The target is a DUF1905 domain-containing protein from Actinomycetes.

Target sequence: MDGDIGAGDTEFVFAGRVVEWRGPAPYYFVPVPDEESADIAAVAALATYGWGVIPVRARIGGTAFETSLFPKDGGYLLPLKNAVRKPEELAAGDDVRVEMEVLLRRP

Starting nanobody (VHH), numbered sequentially along the chain: QLQLVESGGGLVQAGGSLRLSCTASGSGDVMGWFRQGPGKEREFVAVIYIPFGDTYYVDSVKGRFTISRDNAKNTLYLQMNSLKSEDTAVYYCAALVNLDLSEEEYWGKGTRVTVSS

Here is the predicted structure of the unmutated complex.
């Protein structure tokens, strides 16, 4: 099994639906689909830097941003803050197209 | 700017317990504890993912350390039980905060824990 990861293995385009999660405050996420989540899990040890989250650069519509994927229930959630949601007019239940790159942290 | 101030470090005998506290001026999206032992790189100890409360630990502390948060006091804790000499380190409270279009790390100044064998 080849453990090497090329640049194409870290870039993803997928559709997802904005969900709300109520913790101590409301949070908004786009779940990463199962196929992409499996590919991300295969490179997670190269990308994470100890926090257990996966650093990414992402774009939705005209808005680019950097954040980290939260692991949850064997998959990943892409968080959306106001600076992404407001310009793109996103609400829970909306479908979005995500362009995303996992940021590798290698020695 | 998120401010993080640790307390509760000190000298403790192997097998003993210690509770670290971190008072925060606000909340991060991920909060946790890292440590740096003598001659070592800083390493992950434990985190809590604030939206859903899930916690994760480095294998070497599982079953011995417990991370928790008091939302009312904006305080993060690390309960350390069954301490070993290899747990000797400066312990840092840390947070990841999603700001605007970027992500920032915030760190406390650290609190020293020394485990005597």
């Amino acid at each position: 099994m080849d453990g090497d990861i090329g640049a194409g293995d870290t870039e993803f385009v997928f559709a997802g639906r904005v969900v709300e999660w109520r913790g101590p405050a409301p949070y908004y996420f786009v779940p990463v689909p199962d196929e992409e989540s499996a590919d991300i899990a295969a490179v997670a040890a190269l990308a994470t830097y100890g926090w257990g989250v996966i650093p990414v650069r992402a774009r939705i519509g005209g808005t680019a941003f950097e954040t980290s994927l939260f692991p949850k229930d064997g998959g990943y959630l892409l968080p959306l803050k106001n600076a992404v949601r407001k310009p793109e007019e996103l609400a829970a239940g909306d479908d979005v197209r995500v362009e995303m790159e996992v940021l590798l942290r290698r020695p | 700017q998120l401010q993080l101030v640790e307390s509760g470090g000190g000298l403790v005998q192997a097998g003993g317990s210690l509770r670290l506290s971190c008072t925060a001026s606000g909340s991060g999206d991920v909060m946790g504890w890292f440590r740096q032992g003598p001659g070592k790189e800083r390493e992950f100890v434990a985190v809590i993912y604030i939206p859903f409360g899930d916690t994760y630990y480095v294998d070497s502390v599982k079953g011995r350390f417990t991370i928790s948060r008091d939302n009312a006091k904006n305080t993060l804790y690390l309960q350390m039980n069954s301490l070993k000499s290899e747990d000797t380190a400066v312990y840092y409270c840390a947070a990841l905060v999603n700001l605007d279009l970027s992500e920032e790390e915030y760190w406390g100044k650290g609190t020293r824990v020394t485990v005597s064998s």

All structures and binding outcomes here are computed predictions, and none has been tested by experiment.

## Step 1: V30Y/Y49A

The prediction for V30Y/Y49A is a large loss in affinity. Binder Y49 hydrogen-bonds to the backbone of target W51 and rests against target V53, F70 and P71, whereas alanine only grazes F70. The new Y30 keeps the valine's contacts and adds target V53 and a hydrogen bond to the target L69 backbone. These gains may not offset the lost ring at 49, although neither mutation is tested alone. The starting design remains the baseline.

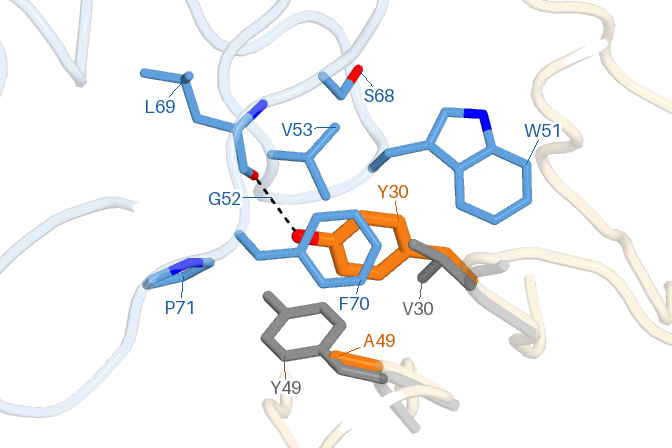
V30Y/Y49A, with old side chains in gray, new ones in orange and target residues, including W51, V53, L69 and F70, in blue. Here and below, any dashes link polar atoms that lie close in one sampled model; the discussion ignores those that don't recur across predictions.

## Step 2: E103V

With E103V in place, the binder is predicted to roughly match the baseline. Valine keeps the contact with target T67 but gives up the glutamate's hydrogen bonds to target S68. New hydrogen bonds elsewhere may compensate, linking binder N98 to target S68 and K81, and binder S102 to target E66. The baseline is unchanged.

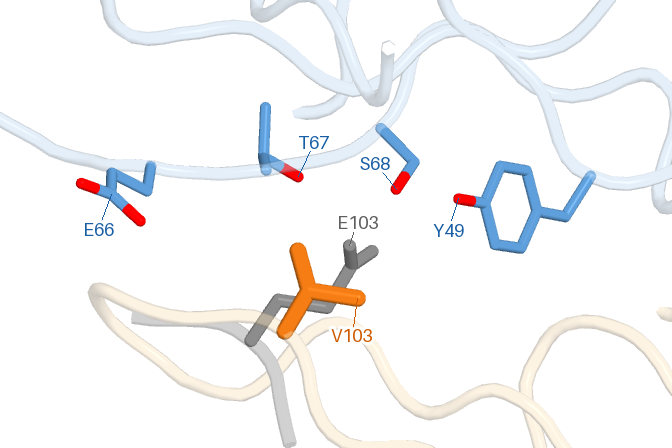
E103V beside target E66, T67 and S68.

## Step 3: N98L/E103V

For N98L/E103V, the model expects binding to rise. Binder N98 hydrogen-bonds to target T67, while leucine instead lies against target F70 and P79, with its backbone bonded to target K81. V103 again contacts T67. Because E103V alone is neutral, the gain probably comes from leucine reaching this nonpolar patch. Both mutations enter the baseline.

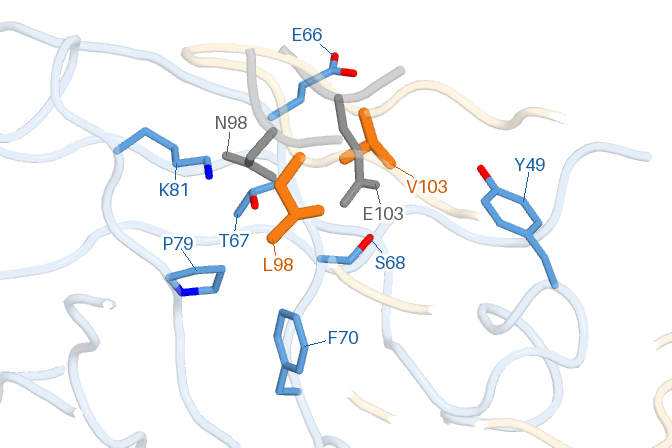
N98L/E103V with target T67, S68, F70, P79 and K81.

## Step 4: D29I

The D29I variant is predicted to bind far more weakly and is dropped. Binder D29 forms a hydrogen bond with target Y27 and a salt bridge with target K81. Isoleucine can make neither, and its nonpolar contact with target Y27 and F70 appears to be a poor substitute.

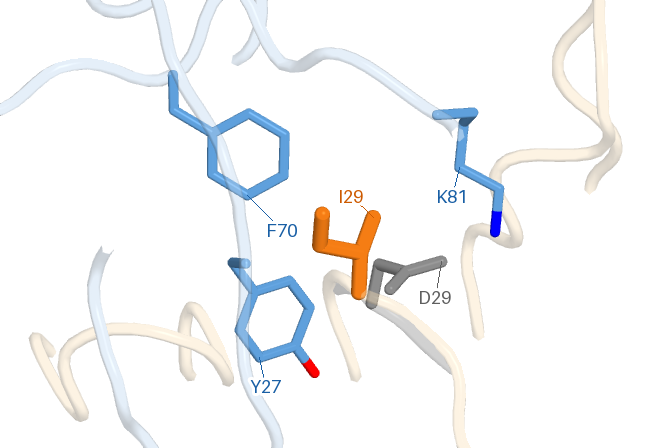
D29I near target Y27, F70 and K81.

## Step 5: I50V

The prediction for I50V is no real difference in affinity. In the baseline, binder I50 only brushes target P24 and Y27. Valine settles against P24, but this contact seems to count for little, and isoleucine stays.

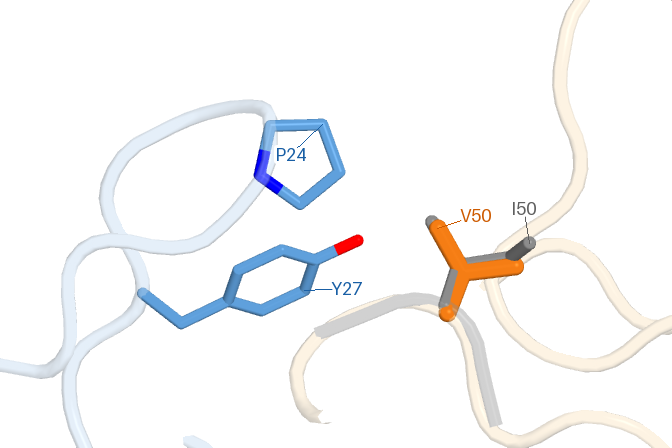
I50V beside target P24 and Y27.

## Step 6: F52S

With F52S in place, modelled binding falls far below the baseline. Binder F52 sits among target W21, F29, F70, K72 and L77. Serine reaches only W21, and neighboring binder P51 loses its backbone hydrogen bond to that residue. A small polar side chain probably leaves this largely hydrophobic site unfilled, and F52 is retained.

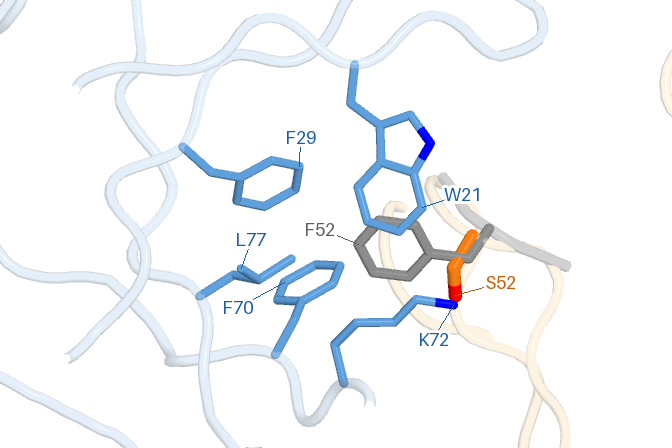
F52S among target W21, F29, F70, K72 and L77.

## Step 7: D100E

For D100E, the model expects binding to strengthen. Binder D100 simply rests against target A83. Glutamate keeps that contact and adds hydrogen bonds to the backbone of target N82 and A83, at the start of a short helix. The extra methylene plausibly lets the carboxylate reach the free amide groups typical of a helix's first turn. D100E joins the baseline.

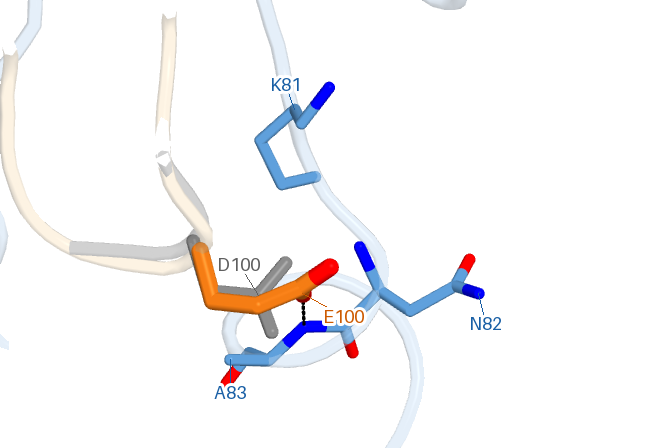
D100E with target K81, N82 and A83.

## Step 8: Y49R

The Y49R variant is predicted to bind better and becomes the baseline. Arginine preserves the tyrosine's contacts with target V53, F70 and P71, while its hydrogen bond goes to the backbone of target G52 instead of W51. Binder Y56 also meets G52. A long side chain with a donor tip seems to suit this loop. The contacts explain the gain only partly, since others disappear, including the salt bridge from binder D54 to target K72.

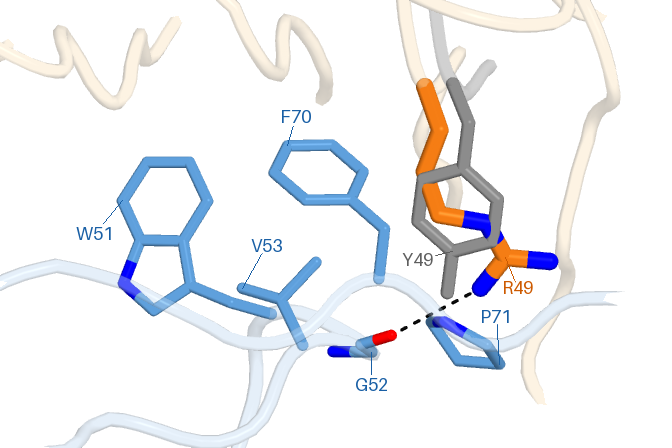
Y49R against target W51, G52, V53, F70 and P71.

## Step 9: E105D

The prediction for E105D is essentially unchanged affinity. The shorter aspartate still touches target W51 but no longer hydrogen-bonds to it, which suggests that this bond contributes little. The baseline keeps E105.

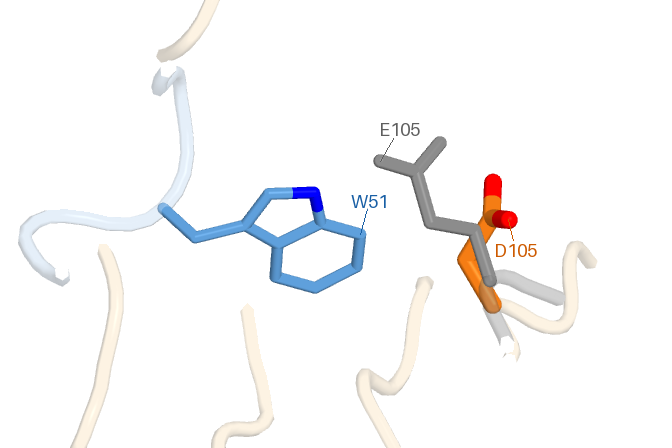
E105D beside target W51.

## Step 10: D29V/P51F

With D29V/P51F in place, the binder is predicted to fall well short of the baseline. Valine exchanges the aspartate's hydrogen bond to target Y27 for contact with target F70. Phenylalanine touches target W21, Y27 and F29, but lacks the proline's F70 contact and backbone hydrogen bond to W21. Binder V30 and R49 also leave F70, and the R49 hydrogen bond moves from target G52 to P71. Either mutation could drive this rearrangement, and neither is kept.

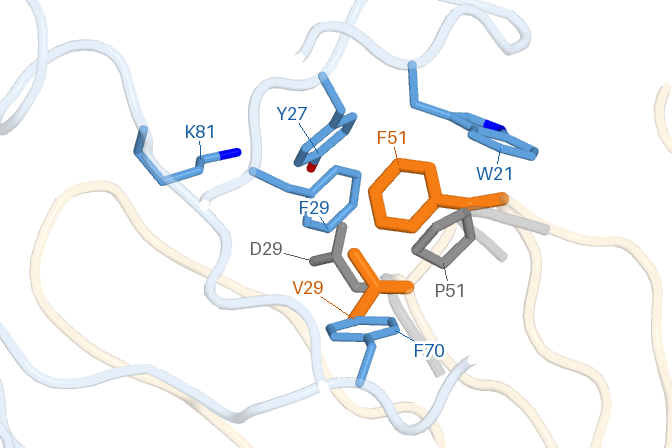
D29V/P51F with target W21, Y27, F29, F70 and K81.

## Step 11: L98D

For L98D, the model expects binding to fall. Aspartate leaves target F70 and P79 and hydrogen-bonds to target T67, much as the original asparagine does. Binder E100 also loses its hold on target N82 and A83, although binder D29 regains a salt bridge to target K81 that the baseline now lacks. The result supports a preference for a nonpolar side chain here, and L98 stays.

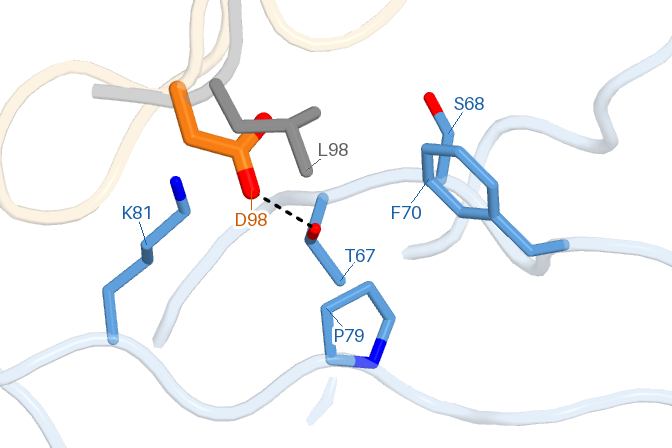
L98D near target T67, F70, P79 and K81.

## Step 12: E100L

The E100L variant has weaker predicted binding and is set aside. Leucine still touches target A83, but its side chain cannot hydrogen-bond to the target N82 and A83 backbone, which probably accounts for the decline. Binder L98 also loses its backbone bond to target K81, and binder W107 parts from target W51.

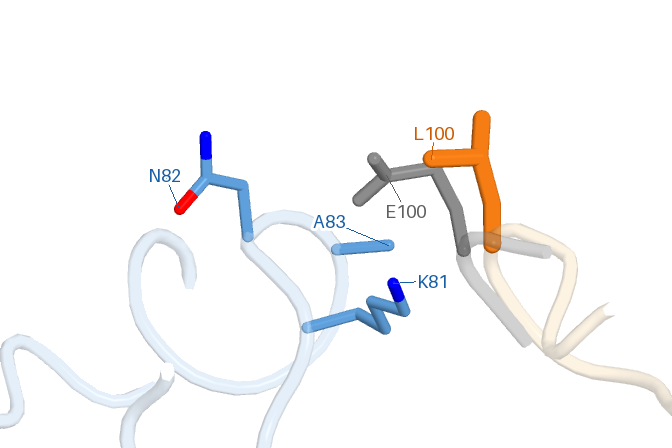
E100L beside target K81, N82 and A83.

## Step 13: S102N

The prediction for S102N is little or no change in affinity. Serine and asparagine both make only glancing contact with target E66, so this side chain appears peripheral. S102 remains in the baseline.

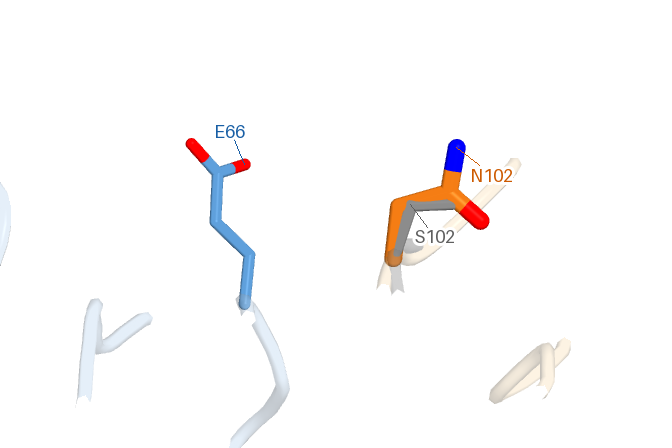
S102N next to target E66.

## Step 14: F52Y

With F52Y in place, the binder is expected to underperform the baseline. Tyrosine keeps the contacts with target W21, K72 and L77 but loses target F29, while a backbone hydrogen bond forms between binder S102 and target E66. The added hydroxyl may fit poorly in this mostly nonpolar site. Phenylalanine is retained.

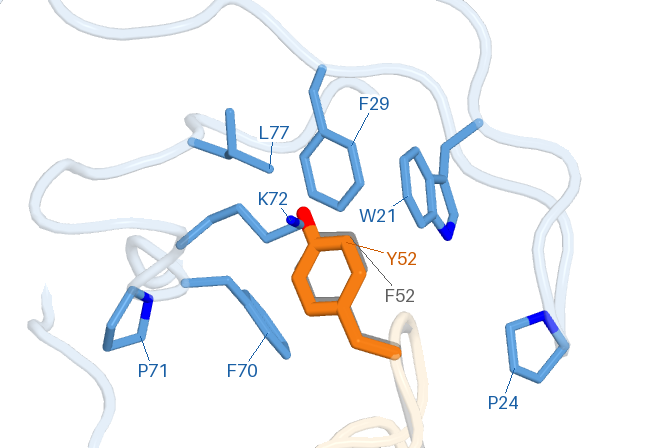
F52Y among target W21, F29, K72 and L77.

## Step 15: D29N/F52I

For D29N/F52I, the model expects binding to fall sharply. The variant cannot be placed reliably on the target, so there are no new contacts to interpret. The mutations remove the charge beside target Y27 and the aromatic ring beside target W21 and F29. Their effects cannot be separated, and the baseline stands.

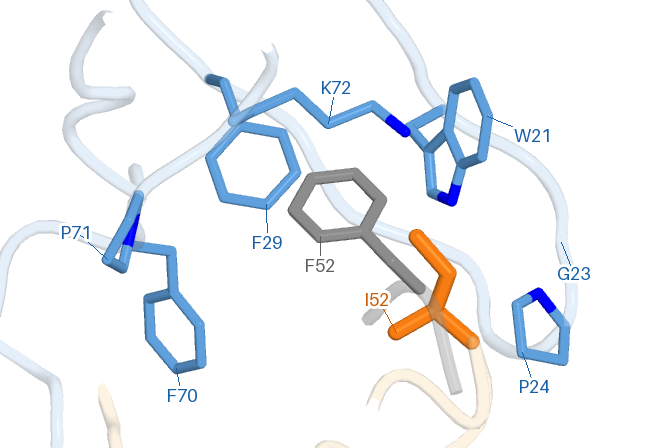
F52I, with the variant laid onto the earlier design's pose, near target W21, F29, F70 and K72.

## Step 16: E100T

The E100T variant is predicted to bind much more weakly and is discarded. Like leucine, threonine touches target A83 without hydrogen-bonding to the helix backbone, and binder L98 again loses its bond to target K81. The return of the salt bridge from binder D29 to K81 does not rescue it. Threonine probably lacks the reach and charge of glutamate, but the contacts do not explain why the loss exceeds that with leucine.

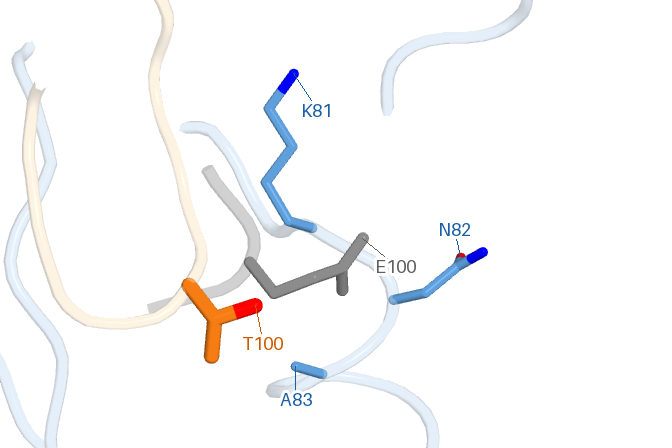
E100T with target K81, N82 and A83.

## Step 17: P51F/L96F

The prediction for P51F/L96F is a large drop in affinity. In the baseline, binder P51 fits against target Y27, F29 and F70, and binder L96 lies against target W51. The model finds no dependable arrangement for the variant, so crowding by the larger rings is only a conjecture. Both variants containing P51F fare badly, but neither isolates it. The baseline is unchanged.

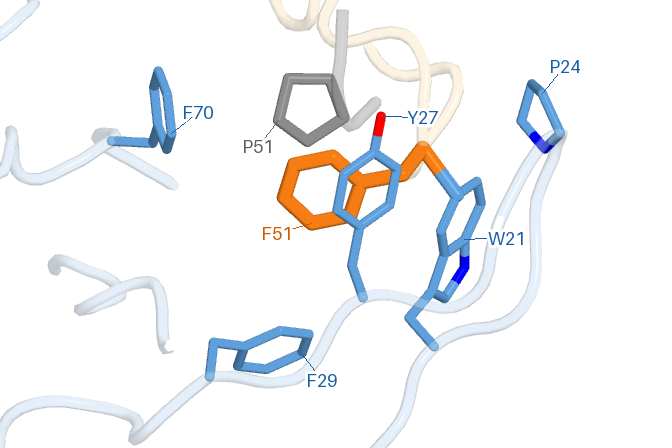
P51F near target W21, P24, Y27, F29 and F70.

## Final design

The best design carries Y49R/N98L/D100E/E103V. It is predicted to bind far better than the starting nanobody, and its interface is modelled with confidence.

Final sequence: QLQLVESGGGLVQAGGSLRLSCTASGSGDVMGWFRQGPGKEREFVAVIRIPFGDTYYVDSVKGRFTISRDNAKNTLYLQMNSLKSEDTAVYYCAALVLLELSVEEYWGKGTRVTVSS

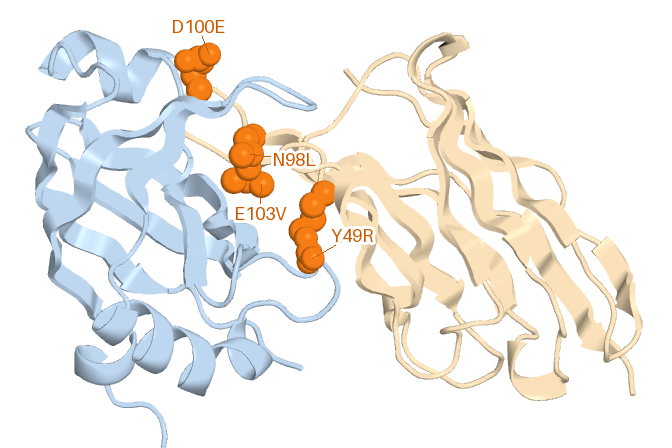
The whole final complex, with the target in pale blue, the binder in pale orange and side chains that differ from the start as orange spheres.

The predictions favor a binder that covers the target's aromatic and nonpolar surfaces. At binder position 52, phenylalanine suits the site formed by target W21, F29, K72 and L77 better than tyrosine and far better than serine. At 98, leucine reaches target F70 and P79, which asparagine and aspartate do not. Binder P51 fits against target Y27, F29 and F70, while binder V30, F34, A94, L96 and W107 surround target W51, although none of these is tested individually.

The favored polar residues are those placed to make specific hydrogen bonds: aspartate at binder 29 to target Y27, glutamate at 100 to the backbone of target N82 and A83, and arginine at 49 to the backbone of target G52. Binder positions 50, 102, 103 and 105 each tolerate the substitution tried there.

The predictions argue against exchanging the acids at 29 and 100 for nonpolar or short uncharged side chains, and against adding polarity at 52 or 98. They also disfavor the tested pairs that place a large ring at 30, 51 or 96.